# Fitting a minibinder to an archaeal PIN domain

The binder covers two adjoining surfaces of its target, an archaeal PIN domain-containing protein: a groove between β-strands, and a helical face where aromatic and aliphatic side chains lie among charged ones.

Target sequence: MTPELLYKRQKWVEPYRFLEKVKSGNIRGYVLQFAVHGISAILARPDLVEAFLSEIATWRGLEIVKSNMEEEIEAARAAAKVGLDFDDGLHYYYAKKLGVPIVSFDKDFDKTDLKRLEPGEVVGG

Starting binder, 89 residues: NNLAANANGAGGGAGHHYLIQFSKEFFNNIKSKYEKAYKKLKKLIKKSKKSKKEKKKLKEVARAYALRIATAPFGTMEKKMLKKFRKLL

Structure prediction before any mutation:
Amino acid sequence: MTPELLYKRQKWVEPYRFLEKVKSGNIRGYVLQFAVHGISAILARPDLVEAFLSEIATWRGLEIVKSNMEEEIEAARAAAKVGLDFDDGLHYYYAKKLGVPIVSFDKDFDKTDLKRLEPGEVVGG
Amino acid sequence: NNLAANANGAGGGAGHHYLIQFSKEFFNNIKSKYEKAYKKLKKLIKKSKKSKKEKKKLKEVARAYALRIATAPFGTMEKKMLKKFRKLL
């Protein structure tokens, strides 16, 4: 049992408030298609993946960012330089390319030149 | 009413645009919400007066409802989906 089970209802209030603003179009949120595809092992159910994709496809402020091989190679090189793993490196690369901050709980971005915000910092303000 | 936004054609610039990184915990939460919702719906089916054959079909419908509950950001979808599901019983 993980600690987040103890804080489940309180932990998710701010993330869900943030996502509701993306759903309504009050916030423009970019999500890497790579990251969407990477969730299948966690969800472990194609029907749950289908339901999730069908839901987020209705979100007015959501944009899926596609990558190509050349950009992924560049992202891998950038990741190595700043000390990130590949998944974080892709997020770093595209956040920089788009010129936007990242919304993430991963403090590993704080060692980079990328601005990181947590959901509460976006919706609490 | 932001003068910078007007000058830039109100592109909504960096002020409200973000790259989002979903965590593994977020998706584990979605999975947990699904399991809890489906279990609750199965209990409703079990208590109903429907035939064995009808209950089997209702379990398939319950899976679809549980998937919608699990992927919604707020719990108000759960209340709405439970209310709609009860009408099938």

The binder's strand, H17 to I20, and its flanking residues pair with the target backbone at R28 and Y30 on one side and P101 and V103 on the other. Binder helices 2 and 3 cover the helical face around target W12, Y16 and F52. All structures and changes in binding described here come from computation, not experiment. Each mutant is made from the running best and compared with it, and its mutations carry forward only if it takes that place.

## The helical face and the strand groove

The first mutant combines A14L, I30R and L67I, and its predicted affinity falls. In helix 2, I30 rests on target L43 and F52, a nonpolar patch that arginine abandons. In helix 3, isoleucine at 67 only grazes target A51, where leucine also reached D47 and L48. Loop position 14 makes no lasting contact either way, so lost helical packing is the likelier cause.

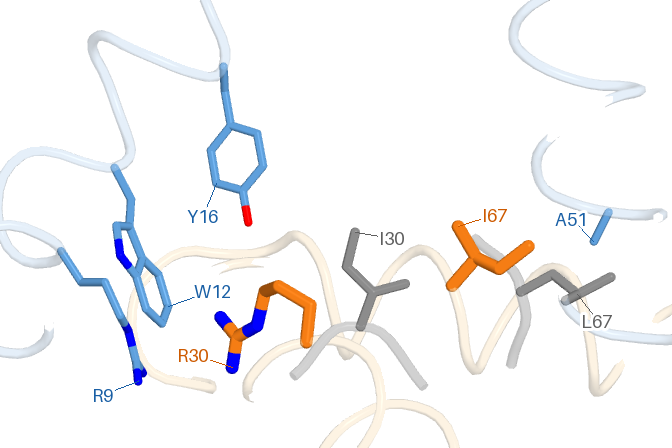
L67I and I30R near target W12, Y16 and A51, with the old binder overlaid on the new pose, old side chains gray, new ones orange and target residues blue. These views use one predicted model apiece and draw its polar contacts as dashes; the text counts only contacts that most of the models share.

Introducing T71F into helix 3 leaves predicted affinity about the same. Threonine touches target A51 and F52, whereas phenylalanine keeps only F52, so the larger nonpolar group seems to find nothing extra to bury.

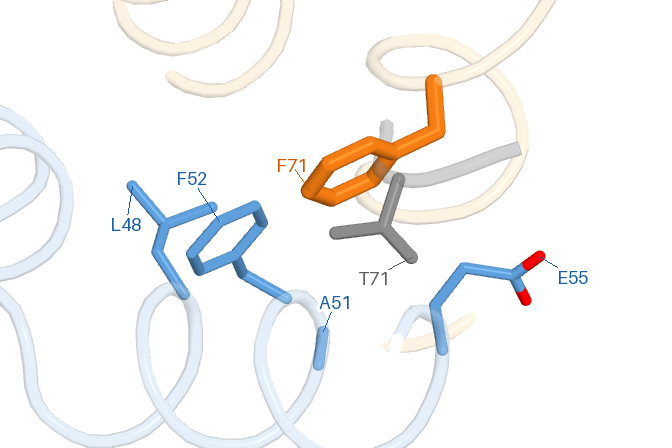
T71F beside target L48, A51, F52 and E55.

In modelled binding, the mutant carrying Y18L, Q21T and K24I is impaired. On the strand, leucine at 18 gains target F18 but loses I27, P101 and L117, which the broad tyrosine ring covered. In the following loop, the shorter threonine gives up glutamine's hydrogen bonds to target D88 and S104. Position 24 in helix 2 still touches target I42. The pose also shifts, and no single mutation can be blamed.

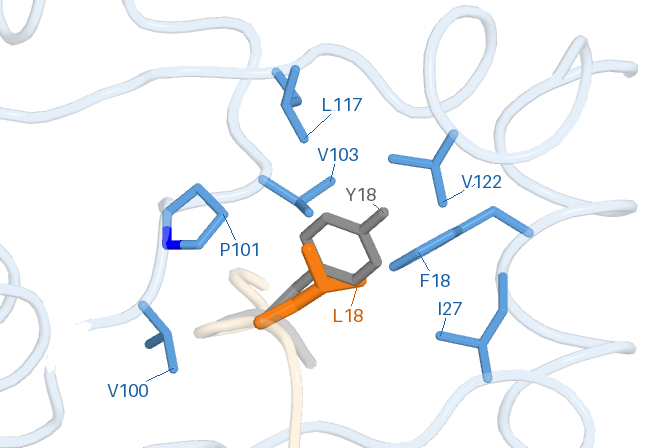
Y18L among target F18, I27, P101, V103, L117 and V122.

The predicted effect of L19A with F26E is weaker binding. Strand residue L19 fills a pocket of target Y30, L32, H91, A95 and I102, of which alanine reaches only A95 and I102. In helix 2, F26 lies against target W12, Y16, L19 and F52, while glutamate merely brushes W12. Either loss of nonpolar packing could be responsible.

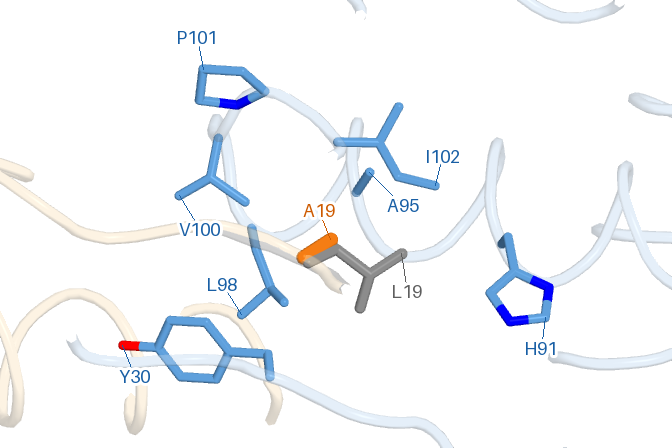
L19A near target Y30, H91, A95 and I102.

## Helix 2 and the loop after helix 3

Pairing E25D with F27I in helix 2 gives roughly equal predicted affinity. Aspartate preserves the salt bridge to target K11, and isoleucine keeps target I39, I42 and L43 while letting go of F52. The ring at 27 appears dispensable.

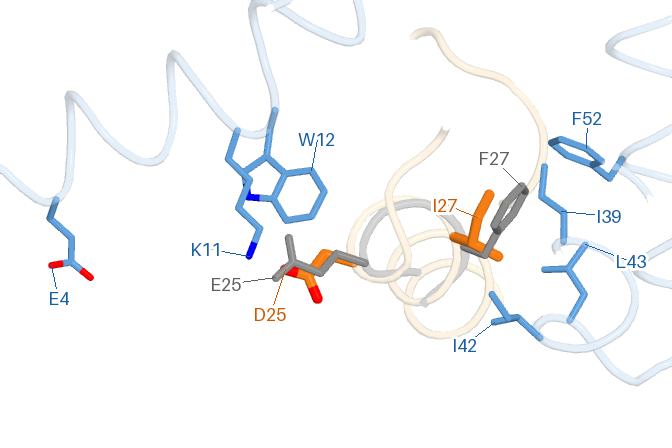
F27I and E25D with target K11, W12, I39, I42, L43 and F52.

Introducing F26V, N29L and P73N lowers predicted affinity sharply. Valine at 26 loses hold of the target's aromatic cluster, and leucine at 29, a turn along helix 2, cannot make asparagine's hydrogen bond to target Y16. Loop residue 73 keeps target Y16 but loses E20. The missing ring at 26 is a plausible cause, though it is not tested alone.

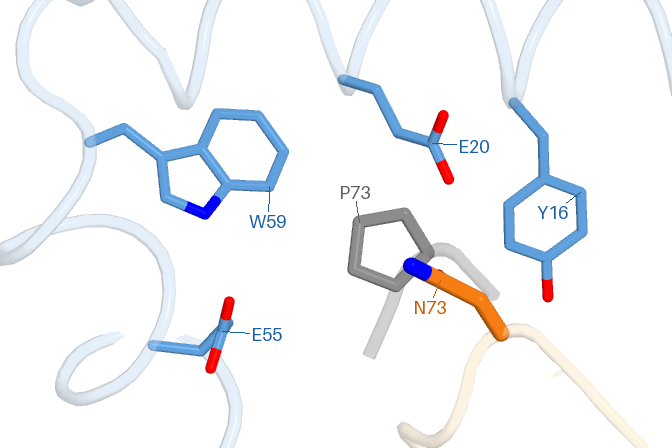
P73N near target Y16, E20, E55 and W59.

With E25M, modelled binding is essentially unchanged. Methionine cannot form the salt bridge to target K11 and lies against target F18 and P119 instead. The whole binder adopts a different pose, however, so this is more than a local exchange of contacts.

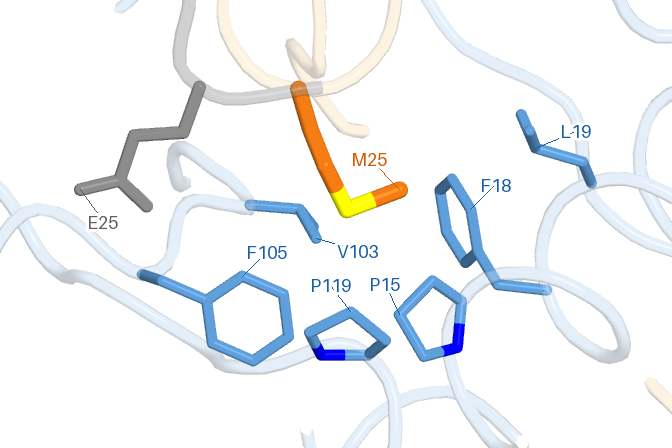
E25M near target F18 and P119, with the old binder overlaid on the new pose.

## Helix 3 and its neighboring loop

The predicted effect of A14E with L67M is a large gain, and this mutant becomes the running best. Flexible, unbranched methionine keeps target L48 and A51, leaves D47, and extends to F52 and E55. Nearby, binder R63 loses both an unfavorable approach to target R45 and a salt bridge to D47. Position 14 still has no stable partner, which suggests, without proving, that M67 supplies the gain.

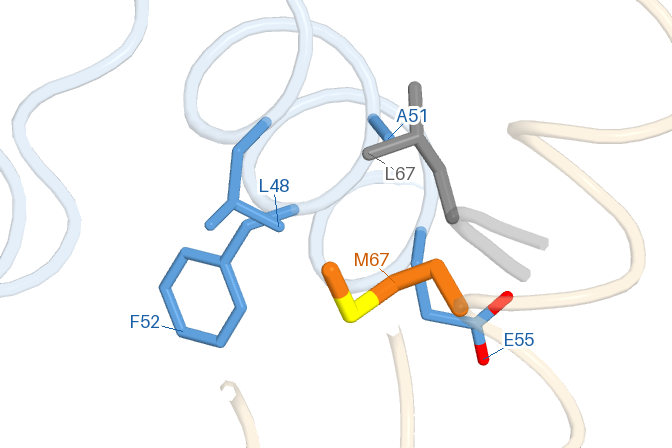
L67M with target L48, A51, F52 and E55, with the old binder overlaid on the new pose.

Adding E60K, A72S and F74D brings a gain in predicted affinity, and all three carry forward. Reversing the charge at 60 in helix 3 creates a salt bridge to target E50. In the loop, the hydroxyl of S72 hydrogen-bonds to target K23, which alanine hardly reached, while D74 gives up phenylalanine's contact with target Y16. The new polar pairs may outweigh that loss.

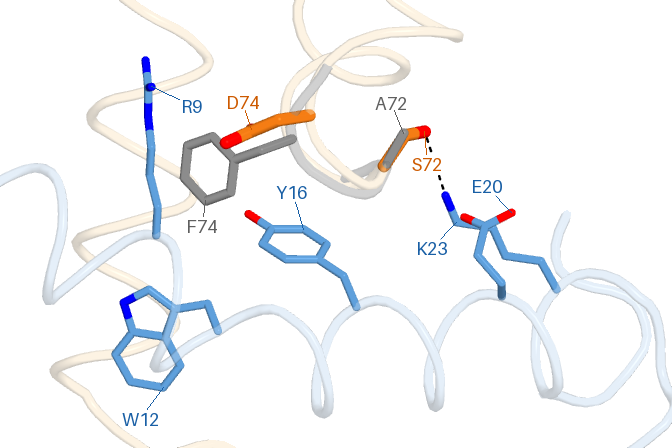
A72S and F74D near target Y16, E20 and K23.

## The strand pockets and the end of helix 3

Introducing I20W into the strand roughly preserves predicted affinity. Tryptophan retains target F18, G29 and V31 and adds L19 and L62. Its binder neighbors, however, lose packing against target I102 and S104, so the changes may cancel.

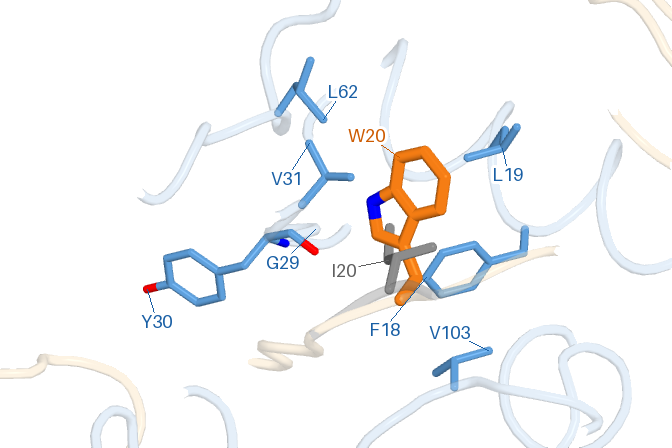
I20W among target F18, L19, G29, V31 and L62.

When I20W is joined by T71D and D74Y, modelled binding is impaired. Tryptophan sits as it did alone, which points toward the other mutations. Aspartate at 71 gains a salt bridge to target K23, but loses threonine's contact with W59 and approaches the like-charged E55. Tyrosine at 74 picks up target E20, and its effect cannot be separated.

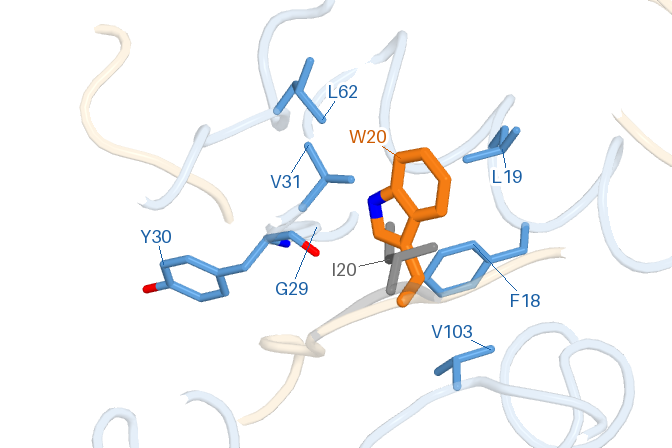
I20W in this combination, with target F18, L19, Y30, V31 and L62.

The predicted effect of E25S, K31H and T71K together is a large loss. Serine forfeits the salt bridge to target K11, and histidine at 31 in helix 2 trades packing on target L48 for I42. Lysine at 71 loses both target W59 and the backbone hydrogen bond to K23. The pose shifts and backbone pairing with target R28 is lost, so the damage may be spread across the interface.

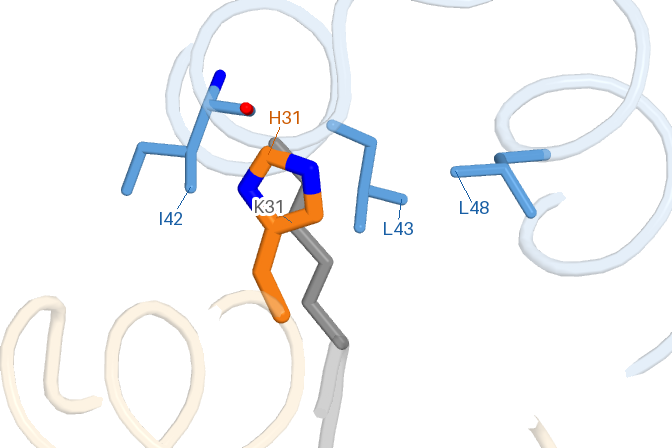
K31H beside target I42, L43 and L48.

The strand mutant L19M is on a par with the running best in predicted affinity. Methionine occupies the same pocket and also reaches target Y94, suggesting that either sizable aliphatic side chain serves.

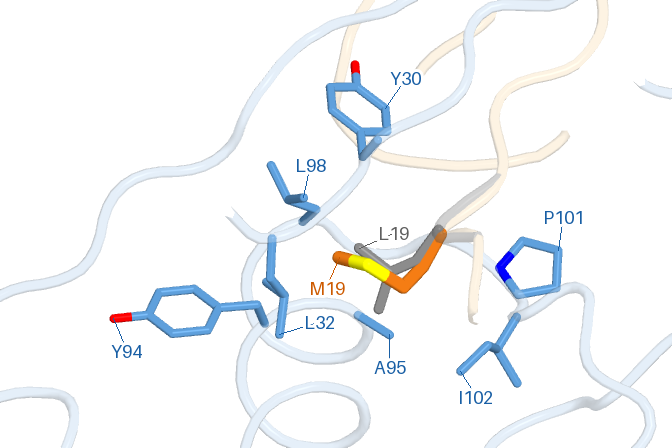
L19M among target Y30, L32, Y94, A95 and I102.

Introducing K24I, M67Y and D74Q lowers predicted affinity. The local contacts do not explain why: I24 keeps target I42, Y67 keeps methionine's partners and hydrogen-bonds to target E55, and Q74 reaches target L5, K8 and R9. The cost may lie elsewhere, since binder N29 parts from target W12 and Y16.

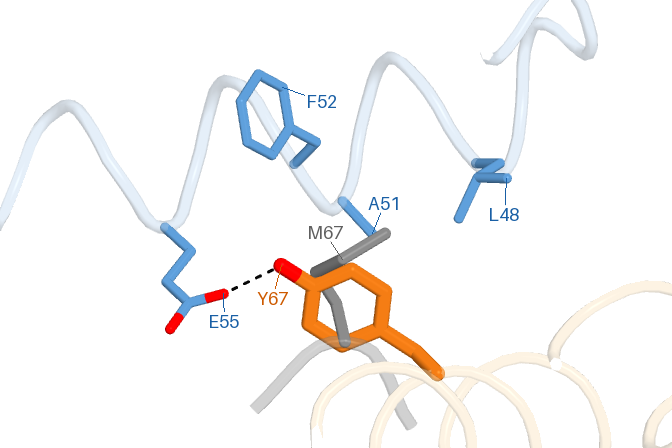
M67Y beside target L48, A51, F52 and E55.

## The periphery and the side of helix 2

With E25D and K60R, modelled binding is about the same. Both mutations conserve charge. R60 maintains the salt bridge to target E50, while the shorter D25 stays on target W12 but loses K11, at little apparent cost.

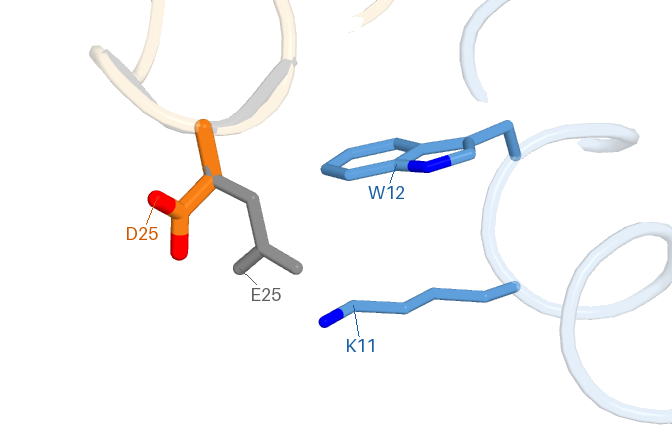
E25D near target K11 and W12.

The predicted effect of E14R with E35R is negligible. Loop residue R14 gains a hydrogen bond to target Y30, and position 35 in helix 2 loses only a glancing contact with target L48. Neither charge appears critical.

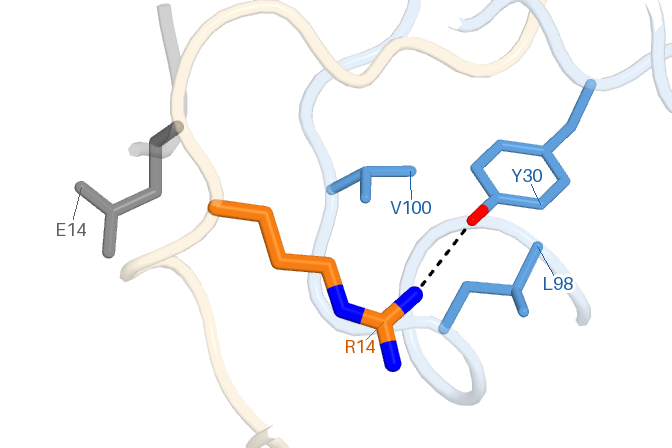
E14R near target Y30, L98 and V100.

The F27D mutant shows little change in predicted affinity. Aspartate keeps target I39 and exchanges L43 and F52 for I42. A carboxylate usually suits such nonpolar neighbors poorly, but a new hydrogen bond from binder Q21 to target D87 may compensate.

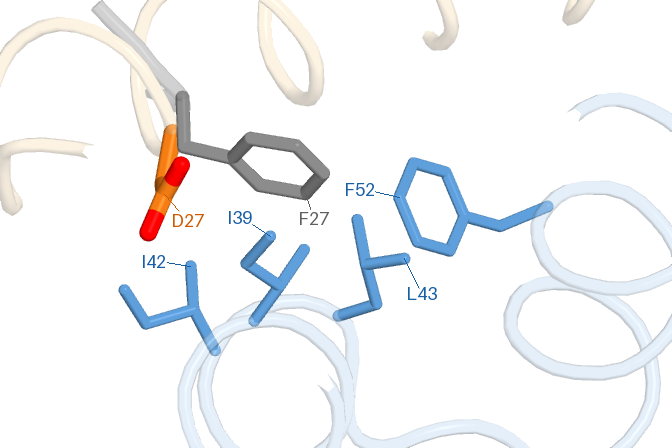
F27D among target I39, I42, L43 and F52.

Introducing F27V raises predicted affinity, and this mutant becomes the running best. Like aspartate, valine touches target I39 and I42 and leaves L43 and F52, but it carries no charge. The site may prefer a small nonpolar group, although the contacts alone do not establish this. The slightly larger isoleucine gave no gain, albeit alongside E25D in an earlier background.

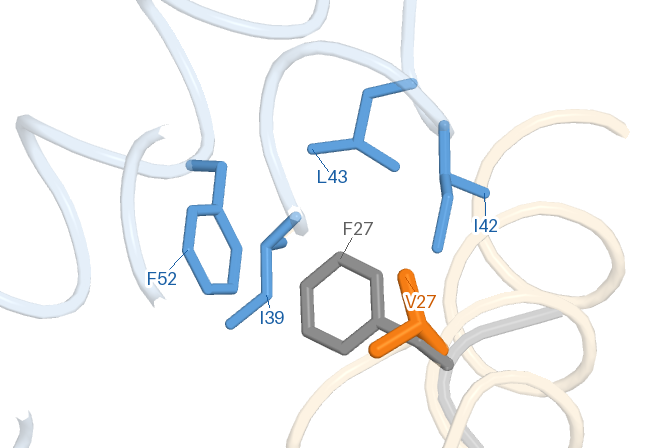
F27V among target I39, I42, L43 and F52.

With L3V in helix 1, modelled binding is effectively unchanged. Neither side chain makes lasting contact with the target, and leucine stays.

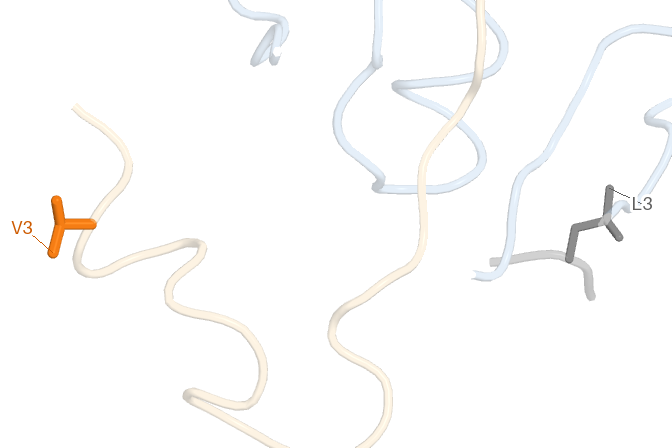
L3V, with the old binder overlaid on the new pose and no target residue near enough to draw.

## The whole interface

The best design carries A14E, F27V, E60K, L67M, A72S and F74D. It is predicted to bind far better than the start, and its interface is modelled with confidence.

Final binder: NNLAANANGAGGGEGHHYLIQFSKEFVNNIKSKYEKAYKKLKKLIKKSKKSKKEKKKLKKVARAYAMRIATSPDGTMEKKMLKKFRKLL

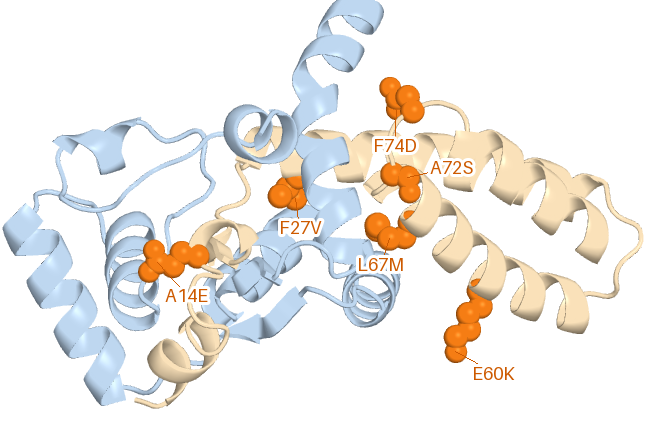
The final complex, with the target pale blue, the binder pale orange and side chains that differ from the start as orange spheres.

In the groove, the predictions favor a binder strand paired on both edges, with a broad aromatic at 18, leucine or methionine at 19, isoleucine or tryptophan at 20, and a glutamine at 21 that reaches target D88 and S104. On the helical face, they favor binder F26 and N29 against target W12 and Y16, a compact valine at 27, a nonpolar residue at 30, and a flexible methionine at 67 beside target F52. At the rim, they favor a positive charge at 60 for target E50 and a small hydrogen-bonding residue at 72 for target K23. Many of these preferences are inferred from mutations made together.

The predictions disfavor combinations that shrink the nonpolar anchors at binder positions 18, 19 and 26, put charge at 30 or 71, or place isoleucine or tyrosine at 67. Added bulk alone, as at 20 or 71, brings no predicted gain.